# Fitting a minibinder to a DUF1493 family protein

The site on this DUF1493 family protein from Comamonadaceae posed a problem of mixed chemistry. A helix bearing tryptophan, leucines and phenylalanine lay beside acidic side chains and a loop offering backbone hydrogen bonds, so an 88-residue binder faced both greasy and polar surfaces.

Target sequence: MVSSSDLWEQLVQLASNIDSVGLRQLGRRITYTRDTELVKDLGLTGDDAFQFMEDFASRFNVMTGDYRSEDYFEPEGLWLLSAFRKKKATTPVTLGMLLLAARDGIWDKNRLEQAYYRKEYD

Starting binder: SIFEGLSEEAAEPVRILQRNPPSRRKARRYTRAFREEVAKMQREAGASPETAREFEEIFRAMERAETPEEWIAAFAELMRALRRLLSQ

Backbone model:
């Protein structure tokens, strides 16, 4: 039986393999929490984000549901220009949302957004 | 200082890049994406031909960069130029 703490450890391990995270850990440690954001905190964008989400879904057996990458991620590196771009209405993706999706077995946009607003993922 | 003329919000990406420089391949992909996005911003802002030449010079500097430090310095110039574009 896979417990929630086992899922969390596996999720953190997957997140720690992201190239931008590896480079950051050379200079400082990253603390992973349910509120850790894939884009803002881990630097995940563009094709790297698309690949990470595919790997996540495969590793944790998560059905696509209503997932659309454009709802969450911008093209390659454009987050670096966020100070000067018109704000795009996207929902952040947190490790807590991934944990909840892994437990549910399917991506449900509305459910995950509610979890994000309430900061309640367990 | 590399941060001169940058708001706190604009300086944050520069600090992130200094601690975690992109690989040469990633820097080239970023530069391409920046060219496309900034071209849209320039059209929306009604940028002058002189402003367009300023951005082209910056992008050429990013493309010619031989070290991460050179690329990041050009990125900071991009942030300053965007501030000028959008404050007019």
């Amino acid at each position: 039986m896979v417990s929630s703490s086992d899922l969390w450890e596996q999720l953190v391990q997957l997140a720690s393999n992201i190239d931008s995270v590896g480079l950051r850990q050379l200079g400082r440690r990253i603390t992973y929490t349910r509120d850790t954001e894939l884009v803002k905190d881990l630097g995940l964008t563009g094709d790297d984000a698309f690949q990470f989400m595919e790997d996540f879904a495969s590793r944790f057996n998560v059905m696509t549901g209503d997932y659309r990458s454009e709802d969450y991620f911008e093209p390659e590196g454009l987050w670096l220009l966020s100070a000067f771009r018109k704000k795009k209405a996207t929902t952040p993706v947190t490790l807590g949302m991934l944990l909840l999706a892994a437990r549910d077995g399917i991506w449900d946009k509305n459910r995950l957004e509610q979890a994000y607003y309430r900061k309640e993922y367990d | 200082s590399i941060f001169e003329g940058l708001s706190e919000e604009a300086a944050e990406p520069v600090r992130i890049l200094q601690r975690n420089p992109p690989s040469r391949r990633k820097a080239r992909r970023y530069t391409r994406a920046f060219r496309e996005e900034v071209a849209k911003m320039q059209r929306e802002a009604g940028a002058s031909p002189e402003t367009a030449r300023e951005f082209e010079e910056i992008f050429r500097a990013m493309e010619r960069a031989e070290t991460p430090e050179e690329w990041i310095a050009a990125f900071a110039e991009l942030m300053r130029a965007l501030r000028r574009l959008l404050s007019q």

Nothing here was measured: the structures were predicted, and every effect was computed from those models. Substitutions always refer to the binder, and each mutant was built from and compared with the incumbent, the best design up to that point.

## The acidic patch and the exposed phenylalanine

The first mutant was K26→N/Y30→H/F34→R. Binder K26 had formed a salt bridge with target D48, Y30 had touched target E76, G77 and L80, and F34 had rested on target L80 and L81. Predicted affinity held about level, and the starting design stayed. In a shifted pose, N26 met target D19, H30 and R34 reached target W79, and R34 paired with target D47. New contacts may have offset lost ones.

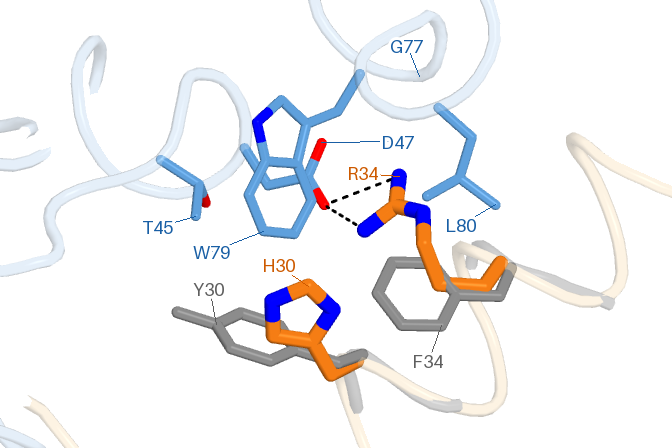
F34→R and Y30→H near target D47, W79 and L80, with the old binder laid onto the new pose, old side chains gray, new ones orange and target residues blue. Throughout, dashed lines are the polar contacts of just the one model drawn; the description keeps to bonds found in a majority of the models.

M79→V/L86→V shortened two side chains that lay against target F84. The predicted effect was neutral, and neither was kept. Both valines still reached F84, suggesting that this ring accepted smaller nonpolar partners.

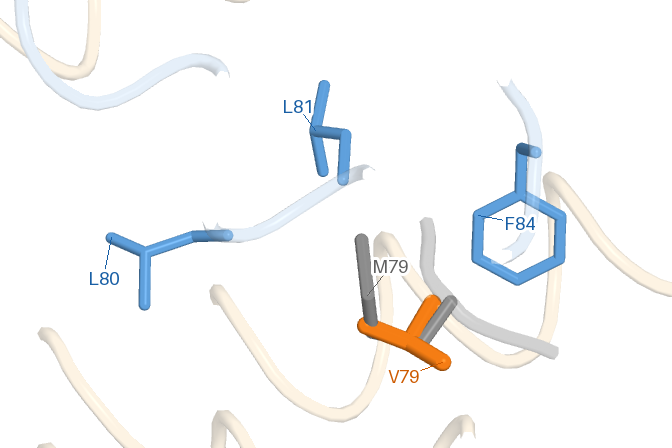
M79→V beside target L80, L81 and F84.

K26→R/A52→R changed the lysine paired with target D48 and an alanine with no lasting target contact. The prediction hardly moved, leaving the incumbent in place. R26 preserved the salt bridge and R52 found no partner, so either positive side chain seemed adequate at position 26 in this pose.

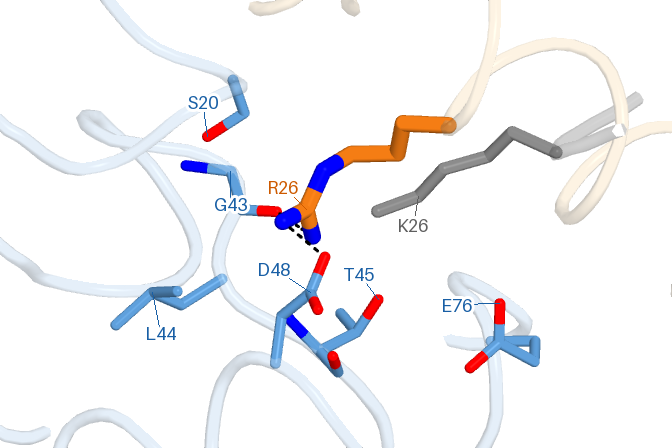
K26→R near target T45, D48 and E76.

I16→L/R29→N replaced an isoleucine on target W79 and an arginine bridging target D47 and E76. Predicted affinity was essentially unchanged, and the pair was not adopted. L16 only grazed W79, while N29 hydrogen-bonded to D47. Those salt bridges were apparently replaceable, as exposed ones often are because water competes for the charges.

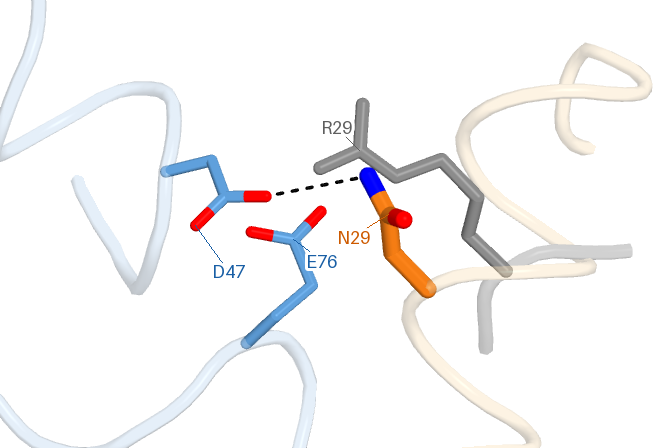
R29→N beside target D47 and E76.

## The tryptophan and leucine face

In L17→A/E44→V/L78→Y, binder L17 had contacted target L80, L78 had brushed target L81, and E44 had lacked a steady partner. This mutant came out far behind in the prediction and was discarded. No reliable pose emerged, so contacts could not explain the result. Lost leucine packing or a tyrosine crowding the binder's core were both possible.

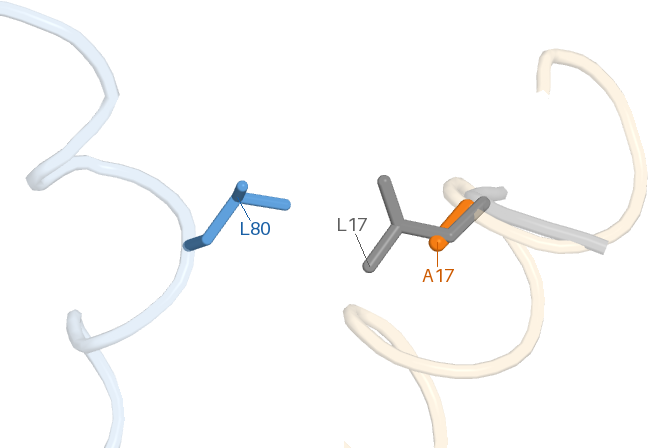
L17→A near target L80, with the mutant laid onto the earlier design's pose.

Next came P13→L/Y30→M/L82→A. Binder P13 had sat on target L80, Y30 on target E76, G77 and L80, and L82 on target F84. Predicted affinity rose sharply, and this mutant became the incumbent. The pose shifted: L13, M30 and the unchanged L17 gathered on target W79, binder N20 settled against target L42 and G43, and A82 still touched F84. Surrounding the broad indole ring with aliphatic side chains plausibly helped, though no single substitution could be credited.

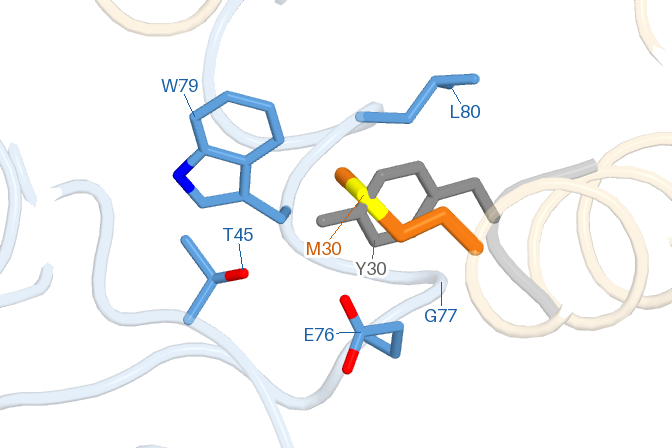
Y30→M among target E76, G77, W79 and L80.

I16→A/K26→R/E36→Q followed. Binder I16 now lay on target K40 and W79, K26 hydrogen-bonded to target T45 and paired with target D48 and E76, and E36 had no regular contact. The predicted effect was strongly negative, so the incumbent stood. The binder moved, A16 left W79, as did binder L17, and R26 kept the salt bridges but not the T45 bonds. Arginine, tolerated earlier, may have fitted the new pose poorly, but lost tryptophan cover was also a plausible cause.

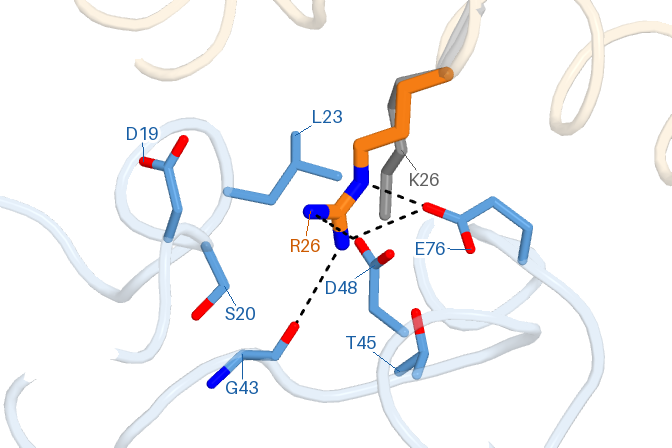
K26→R near target T45, D48 and E76, with the old binder laid onto the new pose.

L13→F/F34→L/E37→T altered the leucine on target W79, the ring on target G77 and L80, and the glutamate on target G77 and L81. It came out behind in the prediction and was dropped. F13 added target A83 and T37 bonded to the G77 backbone, but L34 retained only L80, and binder N20 lost its backbone bond to target D41. The additions apparently did not make up for the losses.

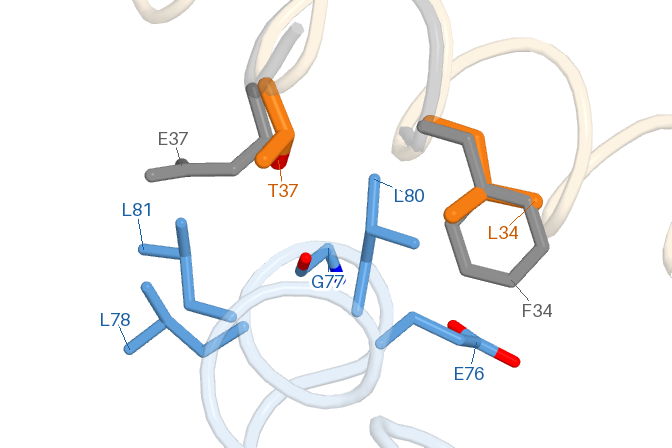
E37→T and F34→L beside target G77, L80 and L81.

## Along the target helix

R29→P/R83→E removed an arginine paired with target D48 and another resting on target F84. Predicted affinity fell steeply, and both were rejected. P29 touched target E76 and E83 stayed on F84, but the pose changed, sliding binder L17 from target W79 to L80 and pulling N20 off target L42 and G43. Proline lacks a backbone NH and may have distorted helix 2; the pair also added net negative charge against an acidic site.

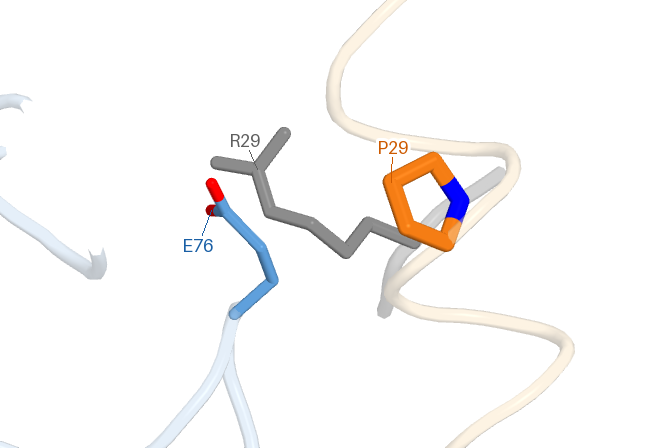
R29→P beside target E76, with the old binder laid onto the new pose.

R19→M/E37→D exchanged an arginine without a stable contact and the glutamate lying on target G77 and L81. The predicted effect was negative, and the incumbent remained. M19 barely reached target R28, while D37 bonded to the backbone of target L78 but lost L81. Aspartate's shorter reach and weaker helix preference may have contributed.

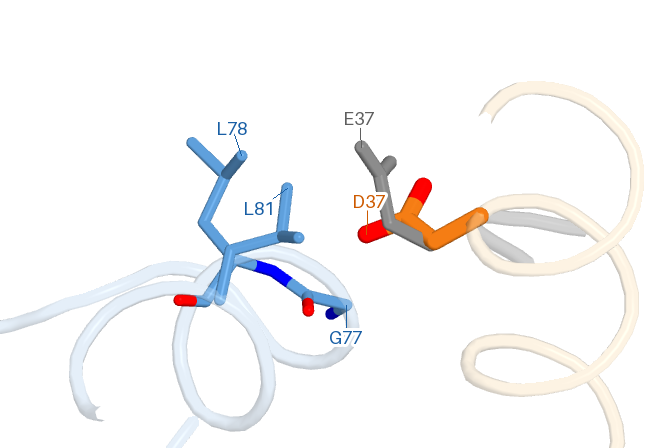
E37→D near target G77, L78 and L81.

With L13→M/A33→R/F34→H, the residues replaced had touched target W79, target E76, and target G77 and L80, respectively. Predicted affinity fell, so none was retained. M13 spread to target L80 and A83, R33 paired with target D47, and H34 bonded to the L80 backbone. Elsewhere, binder S23 lost a hydrogen bond to target D19 and K26 its bridge to target E76, so the new contacts may have displaced more useful ones.

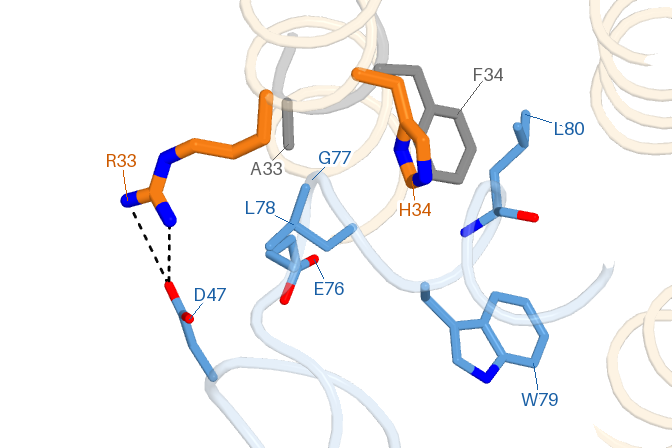
F34→H and A33→R near target D47, E76, G77 and L80.

L13→A/E37→P/L86→F changed the partners of target W79, of target G77 and L81, and of target F84. This mutant finished far behind in the prediction and was set aside. P37 touched target L78 and L81 and F86 stayed on F84, but A13 no longer reached W79. An uncovered tryptophan and a proline inside helix 2 were both likely liabilities.

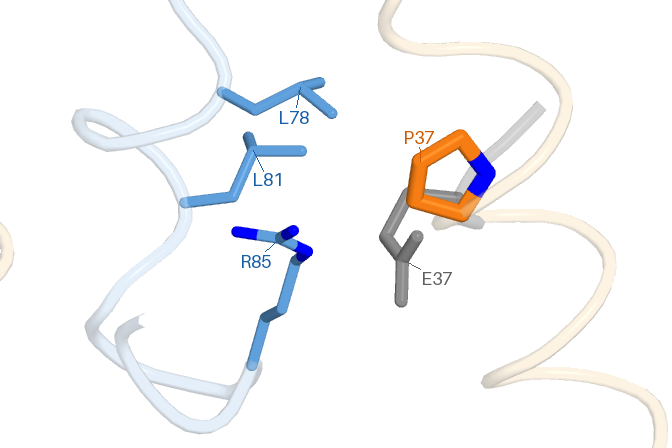
E37→P near target L78, L81 and R85, with the old binder laid onto the new pose.

R19→Q/M79→L involved the unpartnered arginine and a methionine spanning target L80 and F84. The predicted effect was positive, and the mutant took over as incumbent. Q19 made a backbone hydrogen bond with target R24, L79 kept F84, and binder F75 met target L80. Removing a positive charge near target R24 and R28 could have helped, as could leucine's lower flexibility. Since R19→M had also removed that charge in a mutant that lost, charge alone was an uncertain explanation.

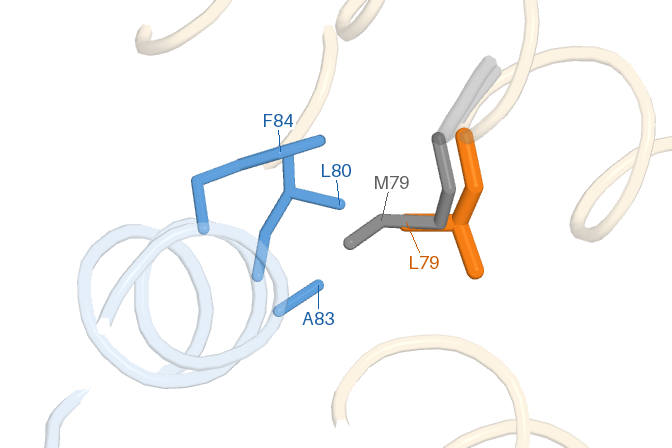
M79→L beside target L80, A83 and F84.

## The loop and the polar rim

N20→H/P21→L/A33→G came next. Binder N20 had hydrogen-bonded to target R24 and the D41 backbone while touching L42 and G43; P21 had skimmed target S20 and L23, and A33 had met target E76. Predicted affinity dropped a long way, and the incumbent stayed. H20 bonded to the target K40 backbone instead, L21 and G33 made no lasting contact, and binder I16 left target W79. The loop probably depended on its compact amide and rigid proline, although glycine could also have loosened helix 2.

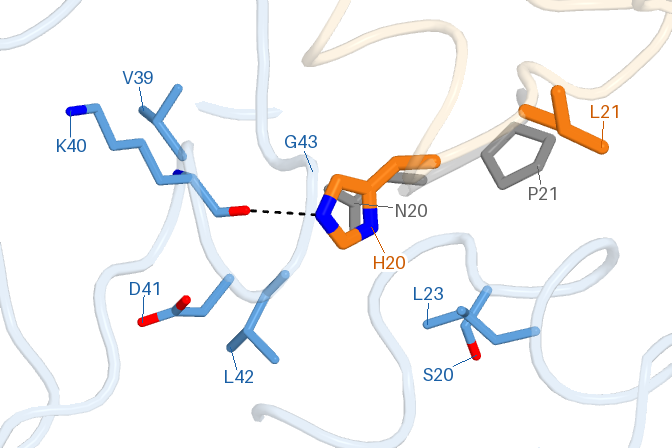
N20→H and P21→L near target S20, L23, K40, D41, L42 and G43.

K26→R/M30→Y replaced the lysine held among target D19, T45 and D48, and restored tyrosine where methionine had touched target E76 and W79. The predicted effect was heavily negative, and neither was carried forward. The model found no trustworthy pose. Both residues had been tolerated in the starting arrangement, so their bulk may have conflicted specifically with the later one.

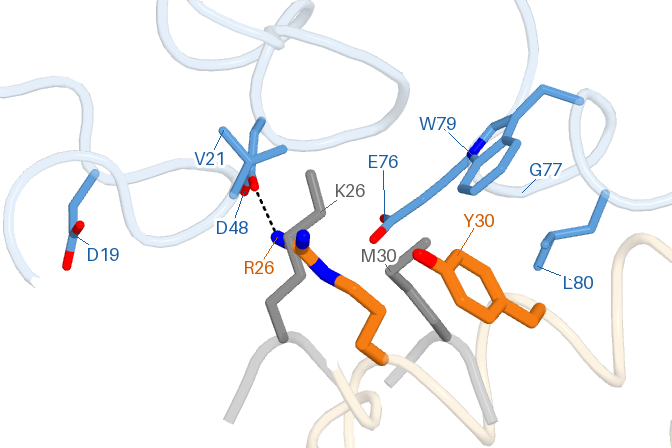
K26→R and M30→Y near target D19, D48, E76 and W79.

E9→Q/P21→E/L79→H altered a glutamate on target A83, the proline skimming target S20 and L23, and the leucine on target F84. It came out far behind in the prediction and was not kept. Q9 still touched A83, E21 met target R24, and H79 contacted A83 and F84, but binder N20 lost its R24 bond and I16 left target W79. A loosened loop or a polar histidine in a greasy spot could have been responsible.

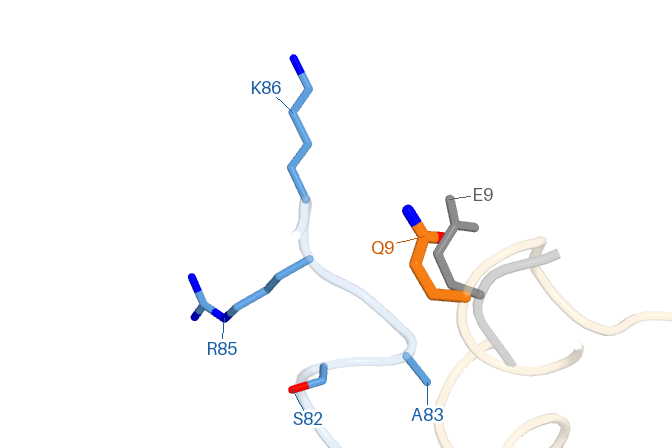
E9→Q near target S82, A83, R85 and K86.

## The whole interface

The best design carried P13→L/R19→Q/Y30→M/M79→L/L82→A. It came out far ahead of the start in the prediction, with a confidently modelled interface.

Final binder: SIFEGLSEEAAELVRILQQNPPSRRKARRMTRAFREEVAKMQREAGASPETAREFEEIFRAMERAETPEEWIAAFAELLRAARRLLSQ

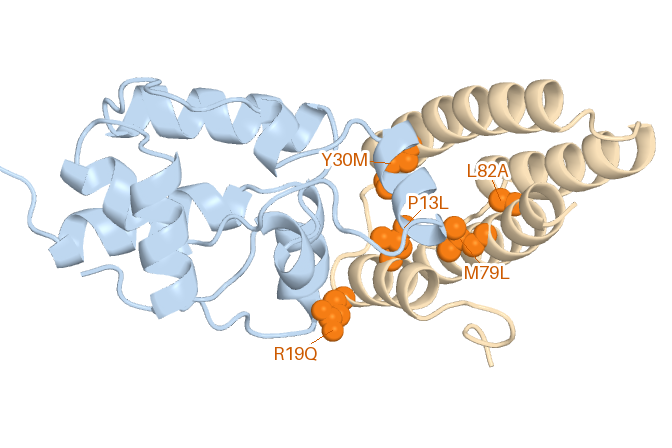
The final complex, with the target pale blue, the binder pale orange and the side chains that differ from the start as orange spheres.

The predictions favored aliphatic side chains at binder positions 13, 16, 17 and 30 around target W79, phenylalanines at 34 and 75 on target L80, and small or medium nonpolar residues at 79, 82 and 86 on target F84. Glutamate at 37 reached across target G77 and L81. On the polar side, they favored lysine at 26 for target T45 and D48, arginine at 29 for D48, serine at 23 for target D19, and asparagine at 20, followed by proline, for target R24 and the D41 backbone.

Because substitutions came in groups, the cautions were inferences. The predictions disfavored mutants with alanine at 13, 16 or 17, proline or glycine in helix 2, an altered N20 or P21, histidine at 79, or arginine at 26 once the binder had settled around target W79. Extra hydrogen bonds and salt bridges brought no predicted gain when the loop's existing bonds gave way.